The target is a bacterial OB-fold domain-containing protein from Pseudomonadota.

Target sequence: MKTAAQSLIVLALTAFTLPSTAMSAELVTVADLHAKRSELGGKQVTVTGQVVKVNNDIMKRNFIHMQDGTGSGKTGKVIFTSQETAKVGDEISATGTVKLDVDFGMGYFYPVLVEKAAFKPAK

Starting binder sequence: NEEEYEEGYIYYSDEELDKMVNTLLVISMGIFEDRARKALKRIFKKMSRKQFRKLMEKFKEKYFETKGEEGAEEYEEALDVMEKVKREL

Folding the sequences together gives this model.
């Protein structure tokens, strides 16, 4: 009996010439991040500024607080979460994903965070 | 006068208190906003004084694990706020 040899489907999957879905991170200020947070939700952003507070190992990630001289009061700082860390006083560029209305338990919500951030020196 | 059996209070297990500490750590990072104060009130509302002290001891231990001695001033500020909120309940 002959076999119906038809299944040699050539993979069309060597076409990884697709552009990386790596983000076009939008460069924003701290003030802009707060003011435009509804538009930025789910997007990658880069913020450059100075680390003013660091809390490591909270809920399995580090919390890095940055200011860049824009905004005031509640809109003068932004929090990044990351598996990386930084030191108070560092000047860095932080790139991550904007997340809105983050629930930290007991009904405590943060209106905006930048999650899964990566840090590099800003010089 | 600190009573484990105070009427109207909830007993929280160590596990429940540990979860609360994580939320307190996050609150302390953005401390003294209205939503932070409301959350502190919700957490402390049903606690006896004995349980509140135990929670504060756990918070202190975890806070210094994350910040080391460099965090002492920030810890004292956070503690003062939390004690003030509890006192007003």
């Amino acid at each position: 009996m002959k076999t119906a040899a038809q299944s040699l489907i050539v993979l069309a999957l060597t076409a990884f010439t697709l552009p990386s879905t790596a983000m076009s991170a939008e460069l924003v200020t701290v003030a802009d991040l707060h003011a435009k947070r509804s538009e930025l939700g789910g997007k990658q952003v880069t913020v450059t500024g100075q680390v003013v507070k660091v809390n490591n190992d909270i809920m399995k990630r580090n919390f890095i607080h940055m200011q860049d001289g824009t905004g005031s009061g509640k809109t003068g700082k932004v929090i990044f979460t990351s598996q990386e860390t930084a030191k108070v006083g560092d000047e860095i560029s932080a790139t991550g994903t904007v997340k809105l209305d983050v629930d930290f338990g007991m009904g405590y919500f943060y209106p905006v965070l930048v999650e899964k951030a990566a840090f590099k020196p800003a010089k | 006068n600190e009573e484990e059996y105070e009427e109207g209070y909830i007993y929280y297990s160590d596990e429940e208190l540990d979860k609360m500490v994580n939320t307190l750590l996050v609150i302390s990072m953005g401390i003294f906003e209205d939503r932070a104060r409301k959350a502190l009130k919700r957490i402390f509302k049903k606690m006896s004084r004995k349980q509140f002290r135990k929670l504060m001891e756990k918070f202190k231990e975890k806070y210094f694990e994350t910040k080391g001695e460099e965090g002492a001033e920030e810890y004292e500020e956070a503690l003062d706020v939390m004690e003030k909120v509890k006192r007003e309940l």

Every structure and every effect on binding described here is a computed prediction, not a measurement.

## Mutant 1: A36→F

A36, in the binder's second helix, only grazes target Y108. The predicted effect of A36→F on binding is essentially nil. The new ring rests against Y108, but binder V26 and R35 lose their contacts with that tyrosine, so the mutation may simply trade one contact for others. The starting design remains the parent sequence.

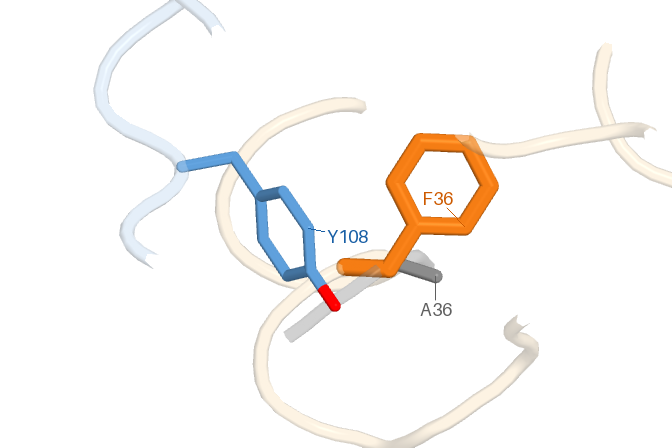
A36→F beside target Y108, with the old side chain in gray, the new one in orange and the target in blue. The close-ups each come from a single predicted structure, whose polar contacts are dashed; only those that persist from model to model count as bonds in the text.

## Mutant 2: V26→D

V26, in the binder's first helix, nestles among target M59, F104, Y108 and Y110. The V26→D variant is predicted to engage the target far less strongly than the parent sequence. The model finds no convincing placement for it, probably because burying a carboxylate among methionine and aromatic side chains costs too much.

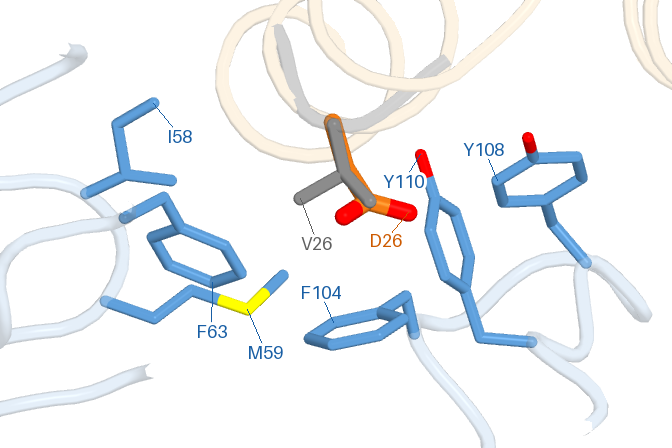
V26→D among target M59, F104, Y108 and Y110.

## Mutant 3: T66→Y

T66, in the binder's third helix, just brushes target N56, D57 and I58. With T66→Y, the modelled binder appears to hold the target more tightly. The tyrosine lies against target D57, I58 and M59, presumably covering surface that threonine is too short to reach. This mutant becomes the parent sequence.

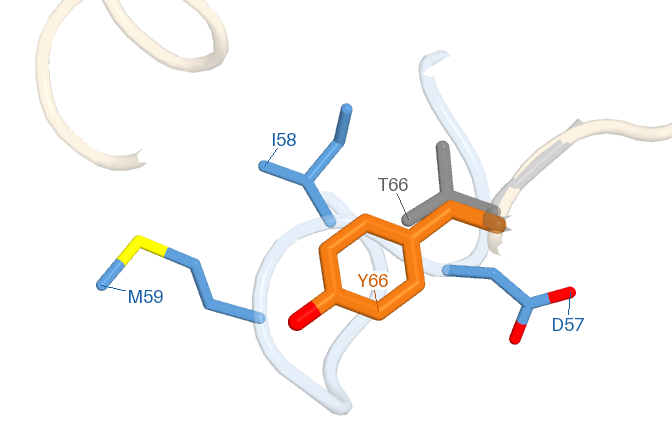
T66→Y with target D57, I58 and M59.

## Mutant 4: V26→F and R42→H

Binder V26 now leans on target F104 and Y108, while R42, in the second helix, hydrogen-bonds to the backbone of target M106. Carrying both mutations, the binder is expected to attach far less firmly. No reliable complex emerges. Phenylalanine may crowd the valine's site and histidine may fall short of the backbone, but the two effects cannot be separated.

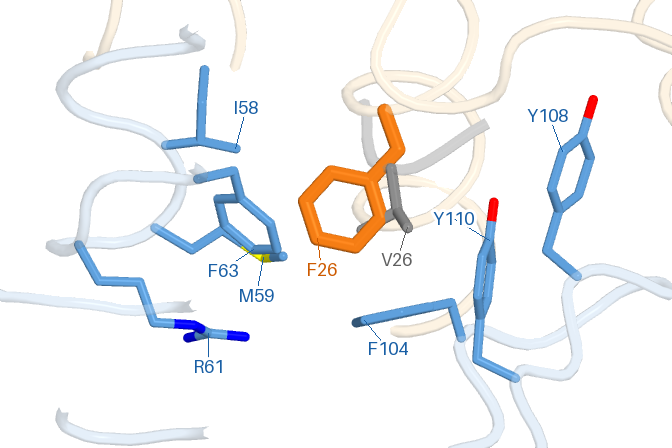
V26→F near target F63, F104, Y108 and Y110.

## Mutant 5: V26→A and E74→H

Here V26 is shortened, and binder E74, in the fourth helix and only lightly touching target N55, is replaced too. The computed verdict is strongly unfavorable, again without a trustworthy binding arrangement. Alanine would leave a gap against target F104 and Y108, although the histidine may share the blame.

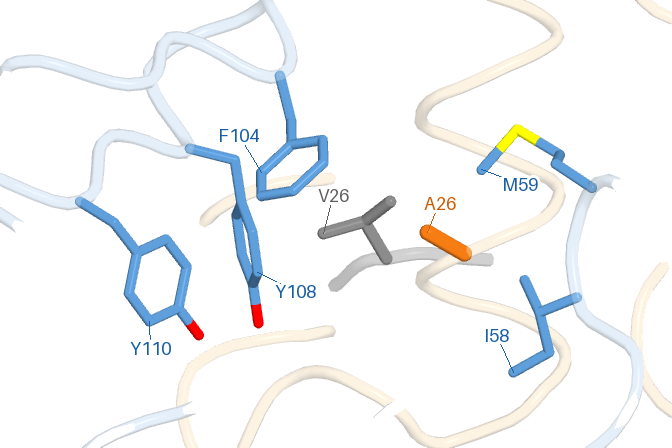
V26→A near target M59, F104 and Y108.

## Mutant 6: K67→H

K67, in the binder's third helix, hydrogen-bonds to the backbone of target N56. The K67→H variant brings no real predicted gain or loss. Histidine only skims target N55 and N56, suggesting that the lysine's bond is worth little on its own. The parent sequence stays.

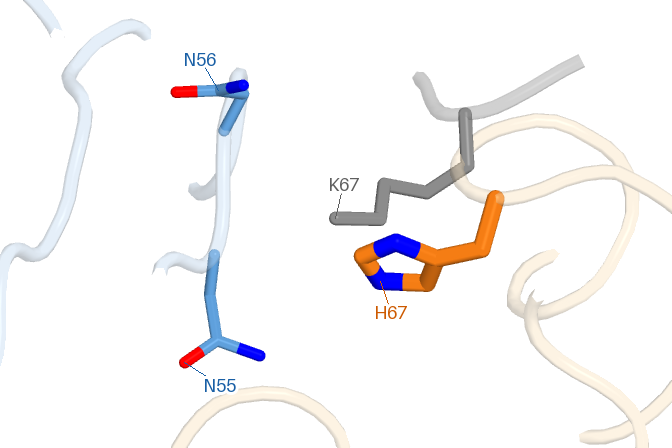
K67→H beside target N55 and N56.

## Mutant 7: R35→F

R35, in the binder's second helix, lies along target Y108 and Y110 and hydrogen-bonds to the F109 backbone. The prediction for R35→F is a large loss, with no dependable docking. Arginine offers a long, flexible stem and a hydrogen-bonding tip, and a rigid nonpolar ring probably cannot replace that combination.

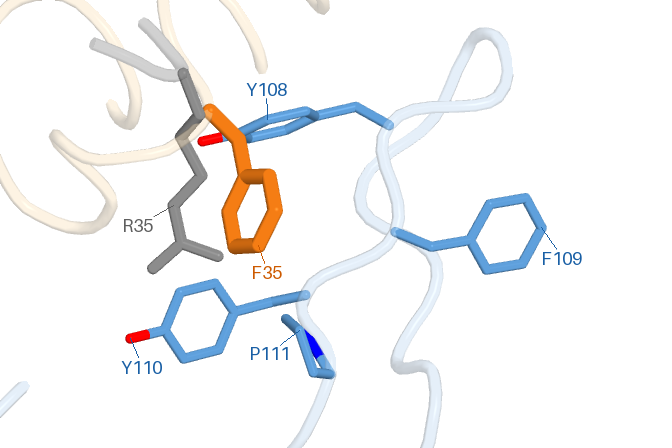
R35→F with target Y108, F109, Y110 and P111.

## Mutant 8: N22→E and K67→Q

N22, in the binder's first helix, rests on target M59, and K67 bonds to the target N56 backbone. The double mutant is predicted to engage the target more strongly than the parent sequence. E22 keeps the M59 contact and adds a hydrogen bond to its backbone, while Q67 keeps the N56 bond and settles against target N55. Either could explain the gain, and both are carried forward.

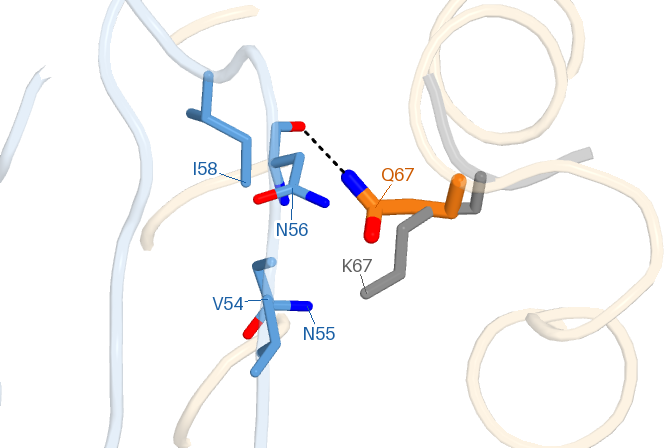
K67→Q along target V54, N55, N56 and I58.

## Mutant 9: A36→Y and E74→A

Binder A36 sits at the margin of target Y108, and E74 at the margin of target K53 and N55. With these two mutations, modelled binding appears much weaker. Y36 makes hardly any contact, A74 makes none that persists, and binder L25, V26 and M29 each lose a contact. Since phenylalanine was tolerated at 36, suspicion falls on the lost glutamate or the tyrosine's hydroxyl.

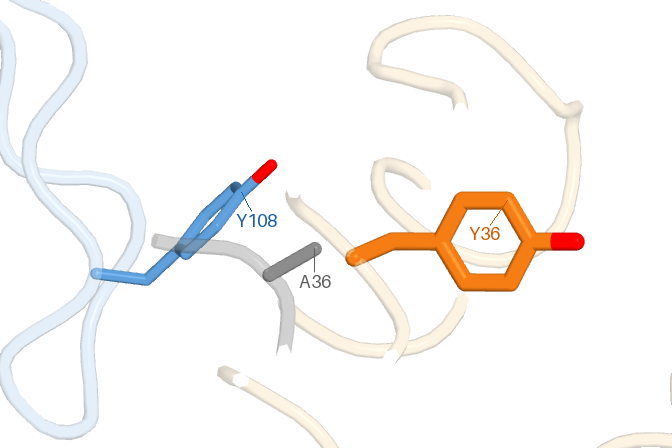
A36→Y beside target Y108.

## Mutant 10: M20→W and E74→Q

M20, in the binder's first helix, touches target M106, and E74 lies near target K53 and N55. Carrying M20→W and E74→Q, the binder is expected to attach much less firmly. Tryptophan still meets M106 and glutamine still grazes K53, so the contacts do not explain the drop. A negative charge near K53 may matter, but E74 has not been changed alone.

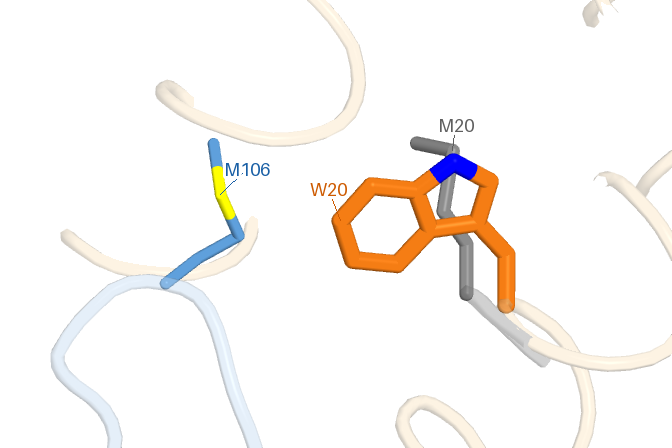
M20→W against target M106.

## Mutant 11: T23→S and I43→M

T23, in the binder's first helix, hydrogen-bonds to the backbone of target F104, and I43, in the second, contacts target M106. For this conservative pair, the computed verdict is strongly unfavorable. Both interactions survive, though binder M20 loses touch with M106. The β-branched originals may hold this region in shape better, but the contacts offer little explanation.

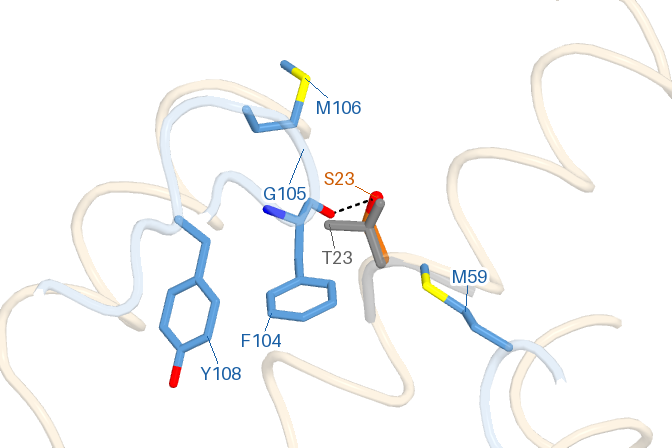
T23→S near target F104, G105 and M106.

## Mutant 12: D34→V and R42→F

Binder D34, in the second helix, has no lasting contact with the target, whereas R42 hydrogen-bonds to the backbone of target M106 and G107. This variant is one to drop, with weaker predicted binding. Neither new residue makes steady contact. Losing the arginine's grip on that loop is the likely cause, though D34→V may contribute.

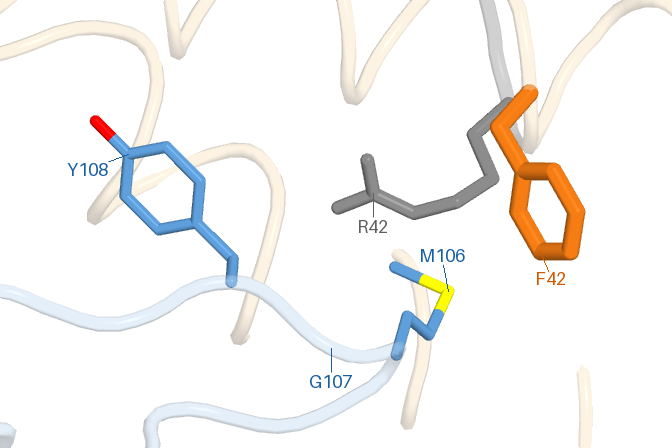
R42→F near target M106, G107 and Y108.

## Mutant 13: V26→F and R35→W

Binder V26 contacts target M59, F104 and Y108, and R35 contacts target Y108, Y110 and P111. The prediction for the pair is a large loss. F26 reaches further, to target F63, Y110 and L113, but gives up M59; W35 gives up P111; and binder R42 loses its bond to target M106. The bulky rings may wedge the surfaces out of register, so touching more residues need not mean a better fit.

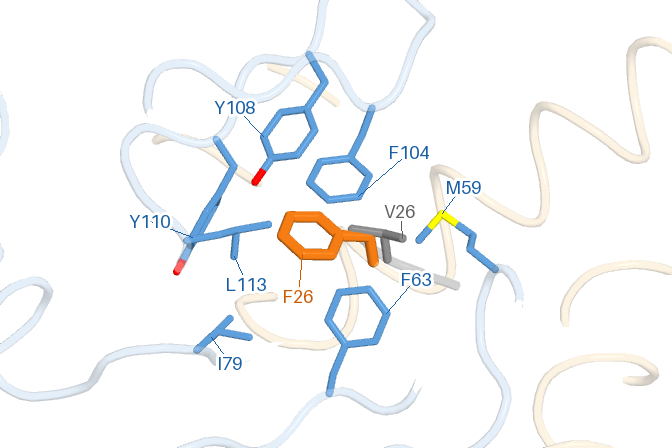
V26→F among target F63, F104, Y108, Y110 and L113.

## Mutant 14: R35→N

This mutation shortens the binder arginine that spans target Y108, Y110 and P111. The variant is predicted to engage the target less strongly than the parent sequence. Asparagine touches Y108 and hydrogen-bonds to the target F109 backbone, but misses Y110 and P111. With the aromatic substitutions, this suggests that the position needs both reach and a polar tip.

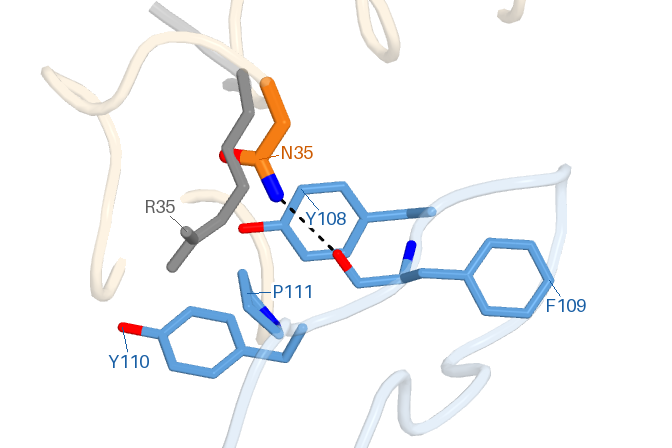
R35→N with target Y108, F109, Y110 and P111.

## Mutant 15: Y66→K

In the present parent sequence, binder Y66 rests on target D57. With Y66→K, the modelled binder appears to bind more tightly. Lysine keeps that contact and adds both a salt bridge to D57 and a hydrogen bond to its backbone. It seems to retain the reach that tyrosine provided while supplying a complementary charge. K66 joins the parent sequence.

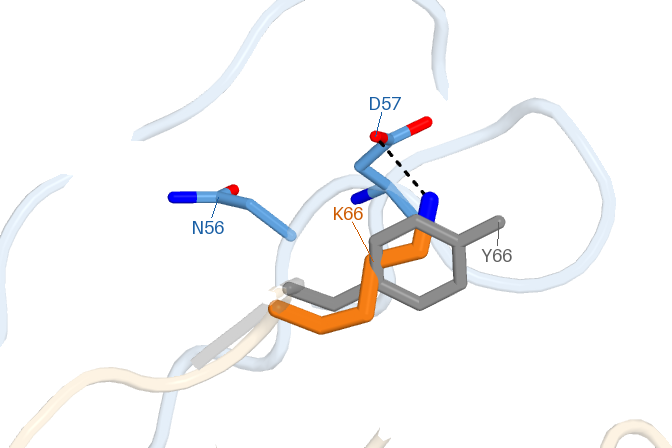
Y66→K beside target N56 and D57.

## Mutant 16: I27→V and M29→S

Both residues lie in the binder's first helix. I27 touches target Y108, while M29 lies across target N55, F63 and H65 and makes a backbone hydrogen bond to target K53. Carrying the two smaller residues, the binder is expected to attach far less firmly. V27 still reaches Y108 and adds target F104, but S29 touches only K53. Stripping nonpolar surface from this patch plausibly hurts, though neither mutation is tested alone.

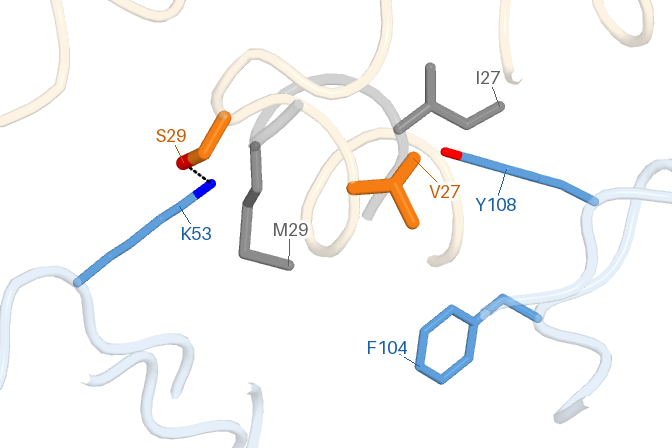
I27→V and M29→S with target K53, F104 and Y108.

## Mutant 17: M29→V and G30→L

Binder M29 covers target N55, F63 and H65, and G30, in the loop that follows, scarcely meets target Y110. The computed verdict on this pair is favorable. V29 contacts target N55 and I58, with backbone hydrogen bonds to K53 and H65. L30 settles among target F63, I79, F104, Y108 and Y110, and binder I31 now meets target K74 and I79. Leucine probably fills a hydrophobic hollow that glycine left empty, with valine perhaps making room. Credit belongs to the pair, and both are kept.

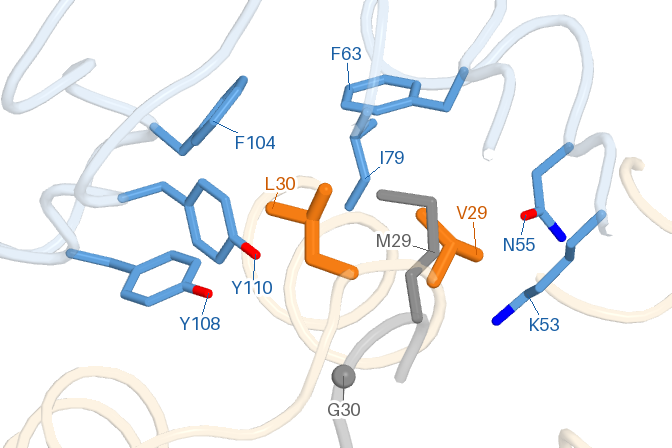
M29→V and G30→L with target K53, N55, F63, I79, F104, Y108 and Y110.

## Mutant 18: K66→D and Q67→N

Binder K66 forms its salt bridge with target D57 and touches I58, while Q67 hydrogen-bonds to target N55 and the N56 backbone. This variant is a discard, predicted to bind much more weakly. The binder shifts, putting D66 against target V54, N55 and N56, and N67 against K53, V54 and V88. Binder T23 loses its bond to target F104. Repulsion from D57 is a likely driver, although the shorter side chain at 67 may add to it.

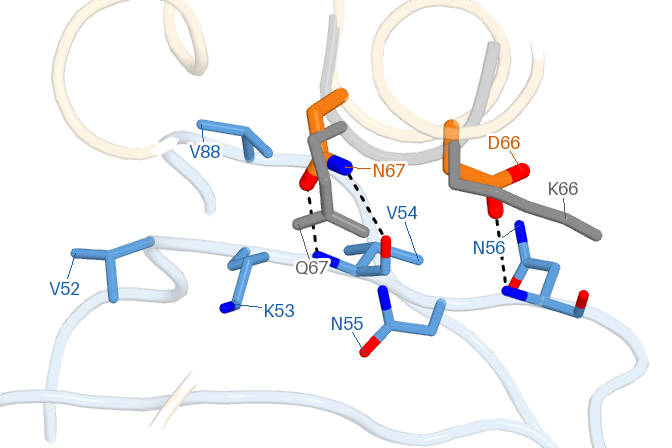
K66→D and Q67→N along target K53, V54, N55, N56 and V88.

## What the target asks of a binder

The best design is mutant 17, which carries N22→E, M29→V, G30→L, T66→K and K67→Q. It is predicted to bind far better than the starting design, with a confidently modelled interface.

Final binder sequence: NEEEYEEGYIYYSDEELDKMVETLLVISVLIFEDRARKALKRIFKKMSRKQFRKLMEKFKEKYFEKQGEEGAEEYEEALDVMEKVKREL

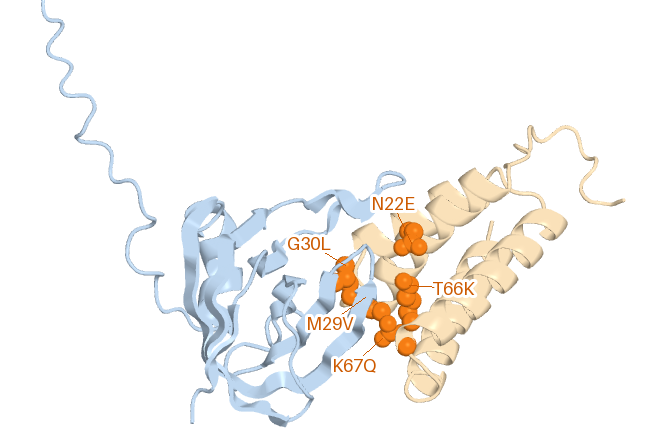
The final complex, with the target in pale blue, the binder in pale orange and the mutated side chains as orange spheres.

The predictions favor well-fitted aliphatic side chains against the target's hydrophobic patch around F63, F104, Y108 and Y110: valine at binder position 26, and valine at 29 paired with leucine at 30. Charge at 26 is strongly disfavored, and every mutant with a larger or smaller residue there also fares badly.

Around that core, they favor long polar side chains. Binder R35 spans target Y108 and P111, bonds to the F109 backbone and, in the final model, pairs with D101. Binder R42 holds the backbone of target M106 and G107. On the other flank, lysine at 66 complements target D57, glutamine at 67 bonds to target N55 and N56, and glutamate at 22 lies against target M59. Binder M20, T23, I43 and E74, the last now paired with target K53, look best left alone, though that evidence comes only from double mutants.

The models argue against rings in place of either arginine, against serine at 29 together with a trimmed 27, and against a short acidic residue facing target D57. Added bulk seems to help where there is space to fill, and tends to fail where it displaces a side chain that already fits.